The target was a bacterial TOPRIM nucleotidyl transferase/hydrolase domain-containing protein.

Target sequence: MLPDNNIDGSKKAILLVEGKSDIAFVRHLCNKLKEVNVIPYTLEEKGFALLSTGGSGNLKSWINLKIVEQFNIPWCLLQDSDIGSNEENKKKKQELESKGIKMYLTRKREPENYIHTDCLNFDVNFDDYSDAKVLINQADTNNVNRNKILETYFPKMSFENIREVEEYEDSYGNIRYEFTEMINDFLSIVD

Starting minibinder sequence: NHQERIENNEDDMDYIRELLKLLRINLKIKKANLKEIRRRMKENPGDEEMMEMLREAKATTKDNIAESKKLIRILKADLAEAEALMAELEAQ

Here is the predicted structure of the unmutated complex.
């Protein structure tokens, strides 16, 4: 993989995600949707740098925002909705959007809720509101680190698995595709 | 558990190292831009409109360099802290 020297003037945008596993999540979504031309480009093909905010506390998040500002290029965020929990990320989304910065909140609680159970070699059940990371970790017979569940299992999903978990019905009864829409929305920040 | 703490701290160190790498690359670009601004100021001493624009760009670029250096210092301190924690965890 080429070093990300493209932040040095050749990258066109940045997507910030919470952690390293979220990079794998986004990358796999883009690759599978692009393979069948559901999206026109992967984010990386369009010149996005995928950056994590890391795993340790509010200072690193603050530093990442300062770093993104140093590059003076468009940027956007992907974050957990934590539905059925607190609304902290919802308030952060409102603040950032008032400044013209796109922030996407997942429709399900967290990215682990989108792991299709057909891709798991053990039995587990969860819904959109469950702490899927914990439930998958408790059922996991492979002894995967809880913080690596997403990057271990999500890349096993086929296009058909992804299509099934991204499908939802909006309040008007229309069938929509969450990650296809999210990726196209992020792609729109690059000229 | 102990193994998960080791892995999580290792991920934190890798994250900080990647950010430092990106900031150091960007700092080189900013320093090169400052050098170019200074070169253009030497070549255009009689064009006061150009000189005023170059003075403003110079001041902005110097401020951006100072901010980049500050962020690098913060991250180096964070990395040293994570390295100390790793040594502590491995001693257990």
């Amino acid at each position: 993989m080429l070093p990300d020297n493209n932040i040095d003037g050749s990258k066109k945008a940045i997507l910030l995600v919470e952690g390293k596993s979220d990079i794998a999540f986004v990358r796999h979504l883009c690759n599978k949707l692009k393979e069948v031309n559901v999206i026109p480009y992967t984010l990386e093909e369009k010149g996005f740098a995928l950056l994590s905010t890391g795993g340790s506390g509010n200072l690193k998040s603050w530093i990442n925002l300062k770093i993104v500002e140093q590059f003076n290029i468009p940027w956007c965020l992907l974050q957990d909705s934590d539905i059925g929990s607190n609304e902290e990320n919802k308030k952060k989304k409102q603040e950032l959007e008032s400044k013209g910065i796109k922030m996407y909140l997942t429709r399900k609680r967290e990215p682990e809720n989108y792991i299709h159970t057909d891709c798991l070699n053990f039995d587990v059940n969860f819904d959109d509101y469950s702490d899927a990371k914990v439930l998958i970790n408790q059922a996991d017979t492979n002894n995967v680190n809880r913080n690596k569940i997403l990057e271990t299992y999500f890349p096993k999903m086929s296009f058909e698995n992804i299509r099934e978990v991204e499908e939802y019905e909006d309040s008007y009864g229309n069938i929509r595709y969450e990650f296809t829409e999210m990726i196209n929305d992020f792609l729109s920040i690059v000229d | 558990n102990h193994q998960e703490r080791i892995e999580n701290n290792e991920d934190d160190m890798d994250y900080i190292r990647e950010l430092l790498k990106l900031l150091r690359i960007n700092l080189k670009i900013k320093k090169a831009n400052l050098k170019e601004i200074r070169r253009r100021m030497k070549e255009n001493p009689g064009d006061e409109e150009m000189m005023e624009m170059l003075r403003e760009a110079k001041a902005t670029t110097k401020d951006n360099i100072a901010e980049s250096k500050k962020l690098i210092r913060i991250l180096k301190a964070d990395l040293a802290e994570a390295e100390a924690l790793m040594a502590e965890l491995e001693a257990q």

All structures and binding effects here were computed, and it would take experiments to confirm them.

Step 1 made two replacements in the starting binder, N8->M and D78->G, which together were predicted to impair binding. N8, in helix 1, had hydrogen-bonded to target N147, while D78, in helix 2, had only grazed target L59 and I63. The variant could not be placed reliably on the target. Losing the amide or loosening a helix with glycine could each have been responsible. The starting design remained the template, the best design so far on which each step was built.

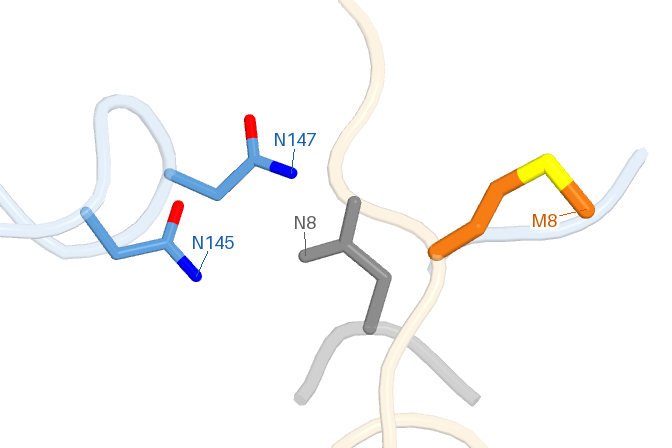
N8->M laid onto the earlier pose near target N145 and N147, with the old side chain gray, the new one orange and target residues blue. These views use one predicted model apiece and draw its polar contacts as dashes; the text goes by what most predictions agree on, which may be fewer bonds.

Step 2 paired E4->Y with K30->H and was also predicted to impair binding. In the template, E4 rested against target N145 and K30 hydrogen-bonded to target Q70. No dependable binding arrangement emerged for the variant. Rigid rings may have suited these polar partners less well than flexible side chains, though the two effects could not be separated.

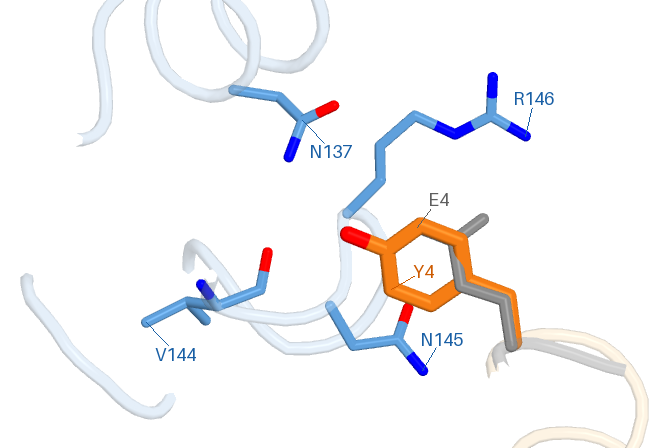
E4->Y overlaid on the earlier pose, with target N137, V144, N145 and R146.

In step 3, E7->L and I16->P were predicted to impair binding. E7 had formed a hydrogen bond with target N145, and I16 had lightly brushed target K60; the variant's position was uncertain. Leucine could not supply that side-chain bond, and proline, lacking a backbone amide hydrogen, might have distorted helix 1. Neither was kept.

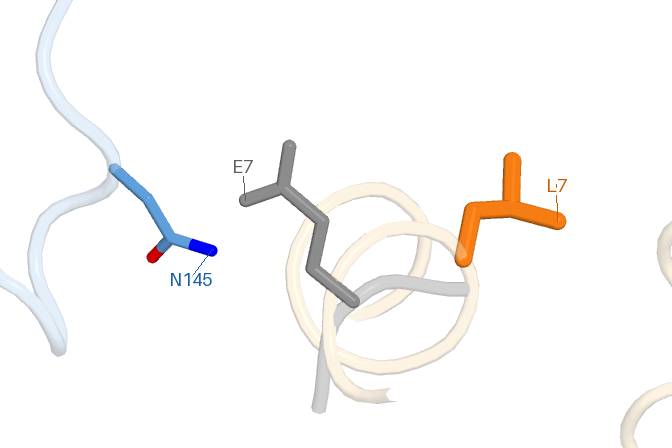
E7->L superimposed on the earlier pose beside target N145.

Step 4, K30->R alone, left predicted binding about the same. Where lysine had hydrogen-bonded to target Q70, arginine bonded to that residue's backbone, lay against target N5 and formed a salt bridge with target D4. Binder N33 and M53 also reached target P3 and M1, respectively. The added contacts brought no evident benefit, and the template kept K30.

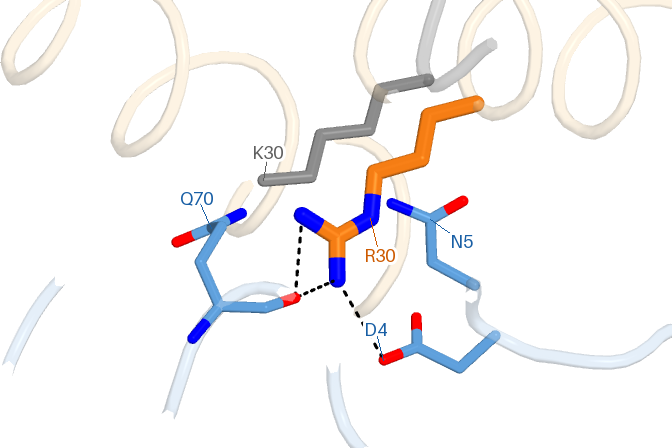
K30->R with target D4, N5 and Q70.

L23->R, in step 5, was predicted to impair binding. The leucine, midway along helix 1, had packed against target I67, and with arginine the model found no convincing fit. A charged group was probably a poor partner for this nonpolar surface.

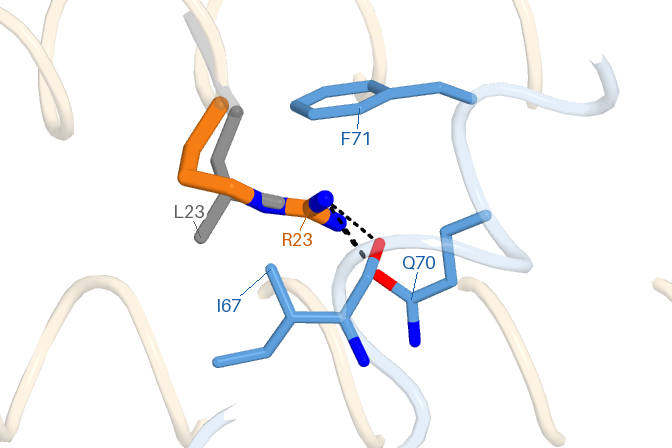
L23->R with target I67, Q70 and F71.

Step 6 shortened a helix 1 side chain through E18->D, with no appreciable change in predicted binding. Neither acid made a lasting contact with the target, which plausibly explained the indifference. E18 stayed.

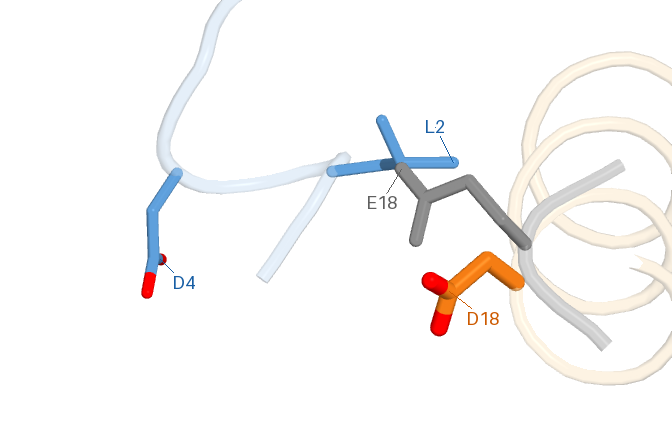
E18->D with target L2 and D4.

For step 7 the replacement was L22->E, and it was predicted to impair binding. L22 had sat against target I7, whereas the glutamate variant had no well-defined placement. The likely cost was trading a hydrophobic contact for a carboxylate that prefers water.

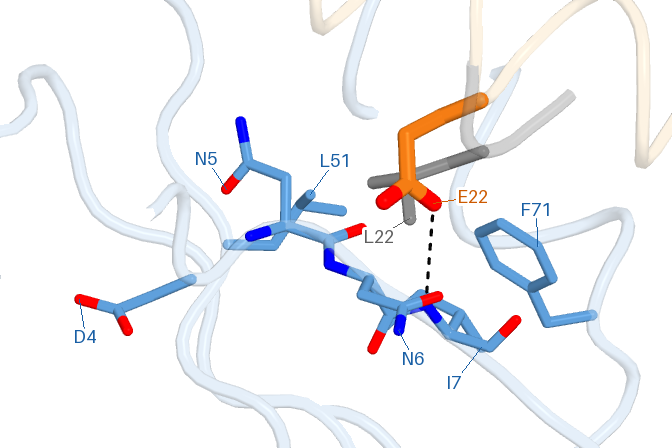
L22->E with target residues including I7, L51 and F71.

Step 8 combined E7->R with K30->R, a pairing predicted to impair binding. The original residues had hydrogen-bonded to target N145 and Q70, respectively, and the new complex was too uncertain to interpret. Since K30->R alone had been neutral, suspicion fell on E7->R in this setting or on the combination.

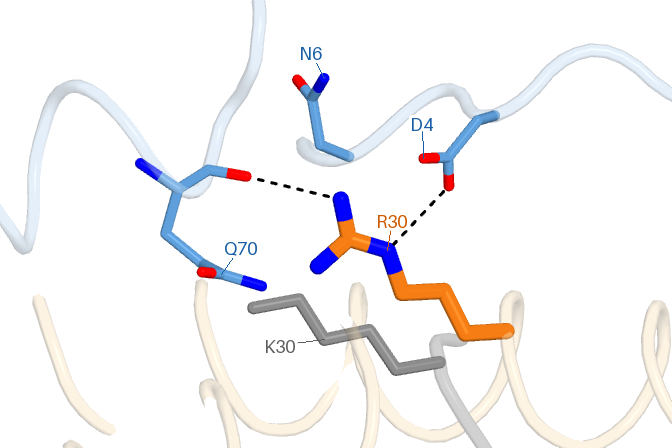
K30->R with target D4, N6 and Q70.

Step 9 introduced L19->K, which was predicted to impair binding. Like L23 one helical turn away, L19 had leaned on target I67. The lysine variant could not be positioned with confidence, suggesting that this stretch of the binding face tolerated charge poorly.

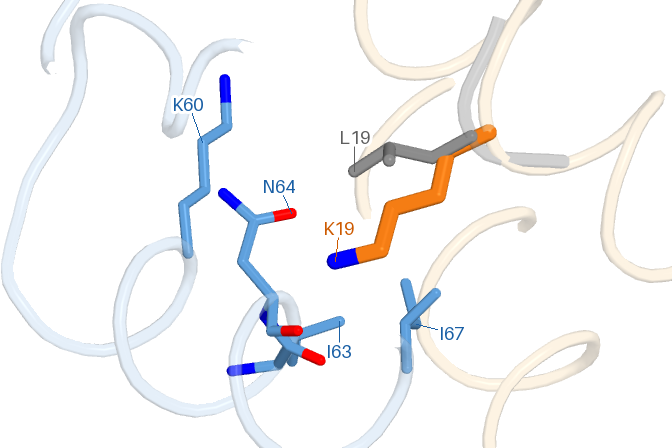
L19->K laid onto the earlier pose, with target K60, I63, N64 and I67.

With E7->R and D12->E in step 10, predicted binding was essentially unchanged. R7 only skimmed target N145 instead of hydrogen-bonding to it, and E12 gave up the faint contact of D12 with target G55. The salt bridge from binder D11 to target K148 disappeared, as did the bond from binder S68 to target Q70, while binder K30 switched to the backbone of that glutamine. The contacts did not explain why these losses were tolerated. The template was still the starting design.

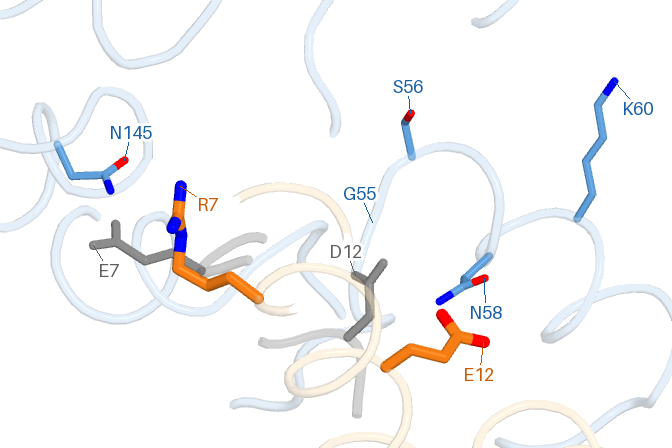
D12->E and E7->R with target G55, S56, N58, K60 and N145.

Step 11 introduced L19->W, which was predicted to improve binding. Leucine had packed against target I67; tryptophan spread across target L16, L51, I67, V68 and F71 and hydrogen-bonded to the backbone of target S52. Elsewhere, binder L22 reached target L51 and binder D14 formed a salt bridge with target K20, although binder K70 came near the like charge of target K66. The large indole apparently filled a hydrophobic patch that leucine had only partly used and lysine had not suited, while offering its ring NH to the backbone. This variant became the template.

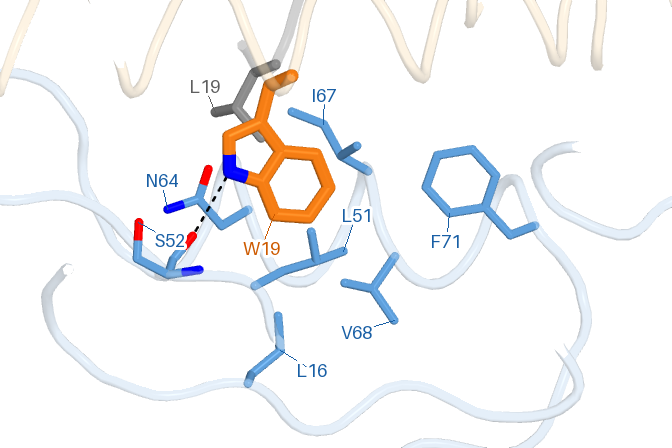
L19->W with target L16, L51, S52, N64, I67, V68 and F71.

In step 12, L71->E in helix 2 was predicted to impair binding relative to the new template. L71 had lain against target I67 and Q70, and no trustworthy complex was obtained with glutamate. Placing an acid against the isoleucine was probably unfavorable, and L71 was retained.

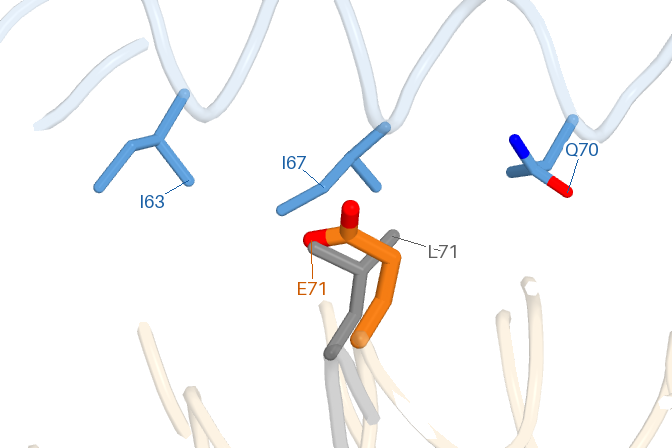
L71->E with target I63, I67 and Q70.

Step 13 brought together Y15->N and R38->E and was predicted to improve binding greatly. Y15 had rested on target T53, G54 and N64, hydrogen-bonding to the last. The smaller N15 sat against target S52 and hydrogen-bonded to the backbone of both S52 and G54. Binder E7, D12 and L22 gained packing with target K148, G55 and F71, respectively. Lost were the salt bridges from binder D14 and E67 to target K20 and K66, and a bond from binder N26 to the backbone of target N5.

Binder position 38 made no persistent contact before or after, so a short amide matching the target's loop backbone was the more obvious explanation. Still, the charge reversal at 38 was never tested separately and could have contributed. Both replacements entered the template.

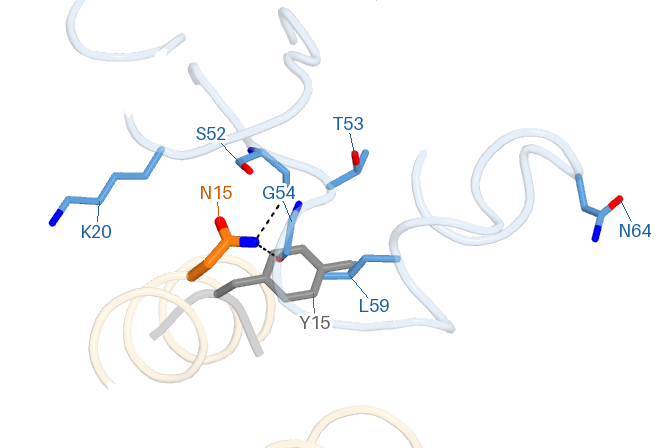
Y15->N with target K20, S52, T53, G54, L59 and N64.

Step 14 made four replacements, K21->R, N64->F, E67->H and S68->G, and the set was predicted to improve binding. Binder N64 had scarcely reached target Q70, whereas F64 packed against target Q70 and N72 and bonded to Q70 through its own backbone. H67 kept its predecessor's packing on Q70 and added a hydrogen bond to the backbone of target L65. G68 lost the serine's bond to Q70, and binder position 21 stayed clear of the target. Another hydrogen bond to Q70 passed from binder K30 to binder N26.

The rings may have settled helix 2 around the target glutamine, with glycine making room, but no single replacement could be credited. All four were carried forward.

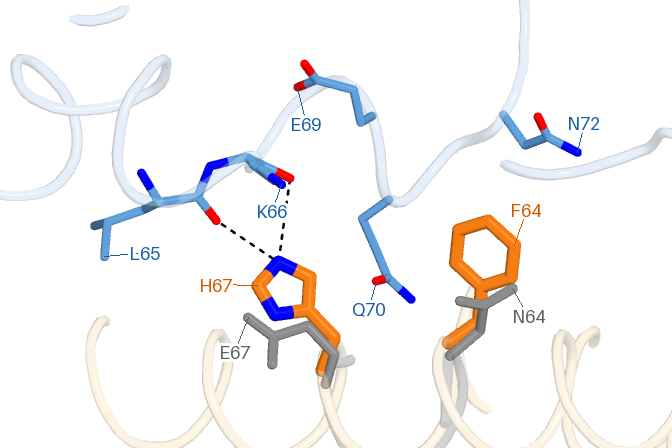
E67->H and N64->F with target L65, K66, E69, Q70 and N72.

E36->N, in step 15, made little difference to predicted binding. Neither side chain at this site late in helix 1 engaged the target consistently. Binder H67 picked up packing with target K66 and a hydrogen bond to target Q70, without apparent benefit, and the replacement was not adopted.

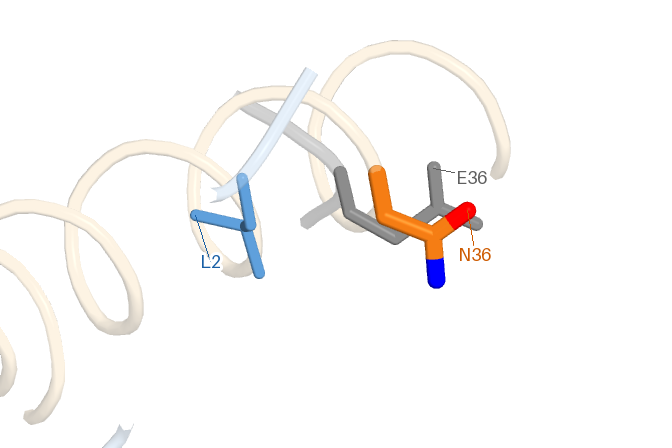
E36->N with target L2.

Step 16 tested E4->D with N26->P, and predicted binding held roughly level. D4 lay against target N145 as E4 had. P26 lost the asparagine's hydrogen bonds to target Q70 but packed against target Q70 and F71. Binder L23 gained contact with target I67 and Q70, while binder F64 lost its backbone bond to Q70 and its contact with target N72. New packing may have offset the lost bonds. The template stayed as it was.

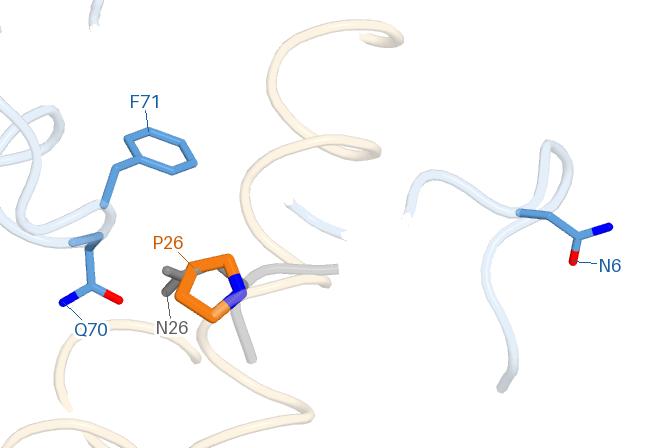
N26->P with target N6, Q70 and F71.

In step 17, G68->A and L71->M were predicted to impair binding severely. G68 had been in slight contact with target Q70, and A68 grazed target I67 instead. M71 lay against target W62, leaving the site on target I67 and Q70 that leucine had occupied. Binder N26 and F64 each lost a hydrogen bond to Q70, and F64 also left target N72. The added methyl, the longer methionine or both may have displaced helix 2, conservative as the replacements looked. Both were dropped.

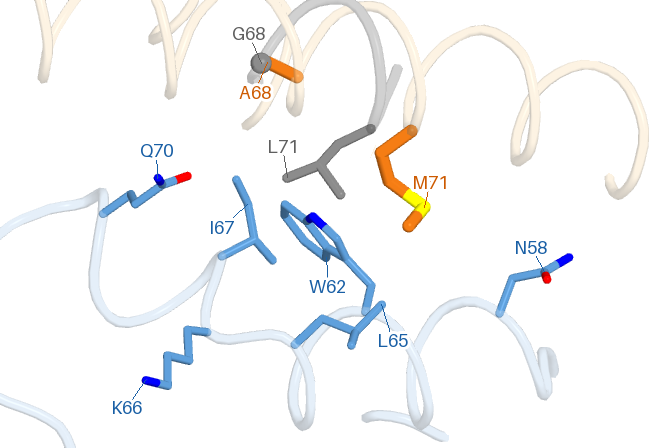
L71->M and G68->A with target N58, W62, L65, K66, I67 and Q70.

Step 18 combined I29->S, I37->V, R40->F and L75->T, which were predicted to impair binding by a wide margin. I37 had packed against target L2 and L75 against target L59, while I29 had brushed target N5 and N6, and R40 target M1. None of the new residues held a stable contact, and the binder sat differently on the target. Reduced hydrophobic bulk on both helices was a plausible cause, though the individual effects were unresolved.

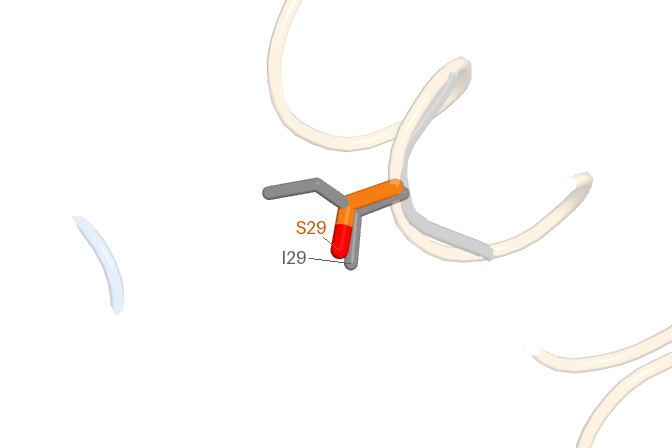
I29->S with the old binder laid onto the new pose and no target residue near enough to draw.

The best design overall was the template from step 14, predicted to bind far better than the starting binder. It carried Y15->N, L19->W, K21->R, R38->E, N64->F, E67->H and S68->G, and its interface was modelled with confidence.

Final sequence: NHQERIENNEDDMDNIREWLRLLRINLKIKKANLKEIERRMKENPGDEEMMEMLREAKATTKDFIAHGKKLIRILKADLAEAEALMAELEAQ

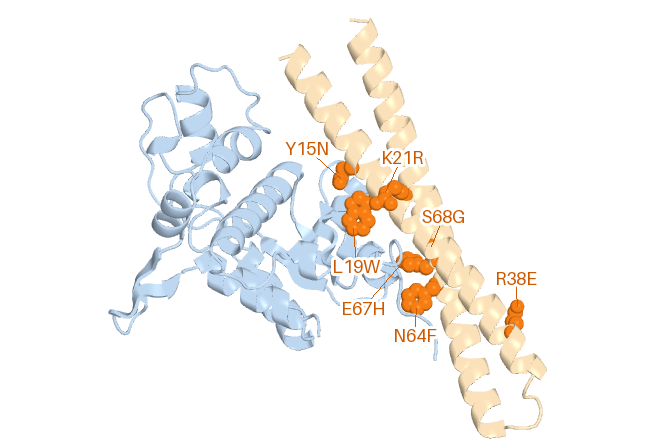
The whole final complex, with the target pale blue, the binder pale orange and side chains that differ from the start as orange spheres.

Taken together, the predictions favored a hydrophobic center on helix 1, bordered by polar contacts. Binder position 19 did best with a large aromatic side chain: tryptophan, the only replacement shown to help on its own, ended up against target L16, L51, L59, I67 and F71 and bonded to the backbone of target S52. Beside it, nonpolar L22 and L23 together covered target I7, L51 and F71. At position 15, the favored design had a short amide bonding to the backbone of target S52 and G54, introduced along with E38. Nearer the start of the helix, polar E4, E7 and N8 met the target loop around N145 and N147, and acidic D11 paired with target K20 and K148.

On helix 2, the predictions favored a close fit around target I67 and Q70, with rings at binder positions 64 and 67, glycine at 68 and leucine at 71, best treated as a set. Binder N26 bonded to the same glutamine from helix 1, although proline was tolerated there alongside E4->D. Farther along, binder L75 offered a nonpolar surface to target L59, and binder D78 hydrogen-bonded to target S56 and N58.

The predictions argued most directly against charged side chains at binder positions 19, 22, 23 and 71. They also disfavored changing 68 and 71 together to alanine and methionine, and the combinations that included proline at 16, removed the polar groups at 8 and 78, or trimmed the hydrophobic residues at 29, 37 and 75. Mild changes at 18, 30 and 36 offered no predicted gain, even when they added contacts.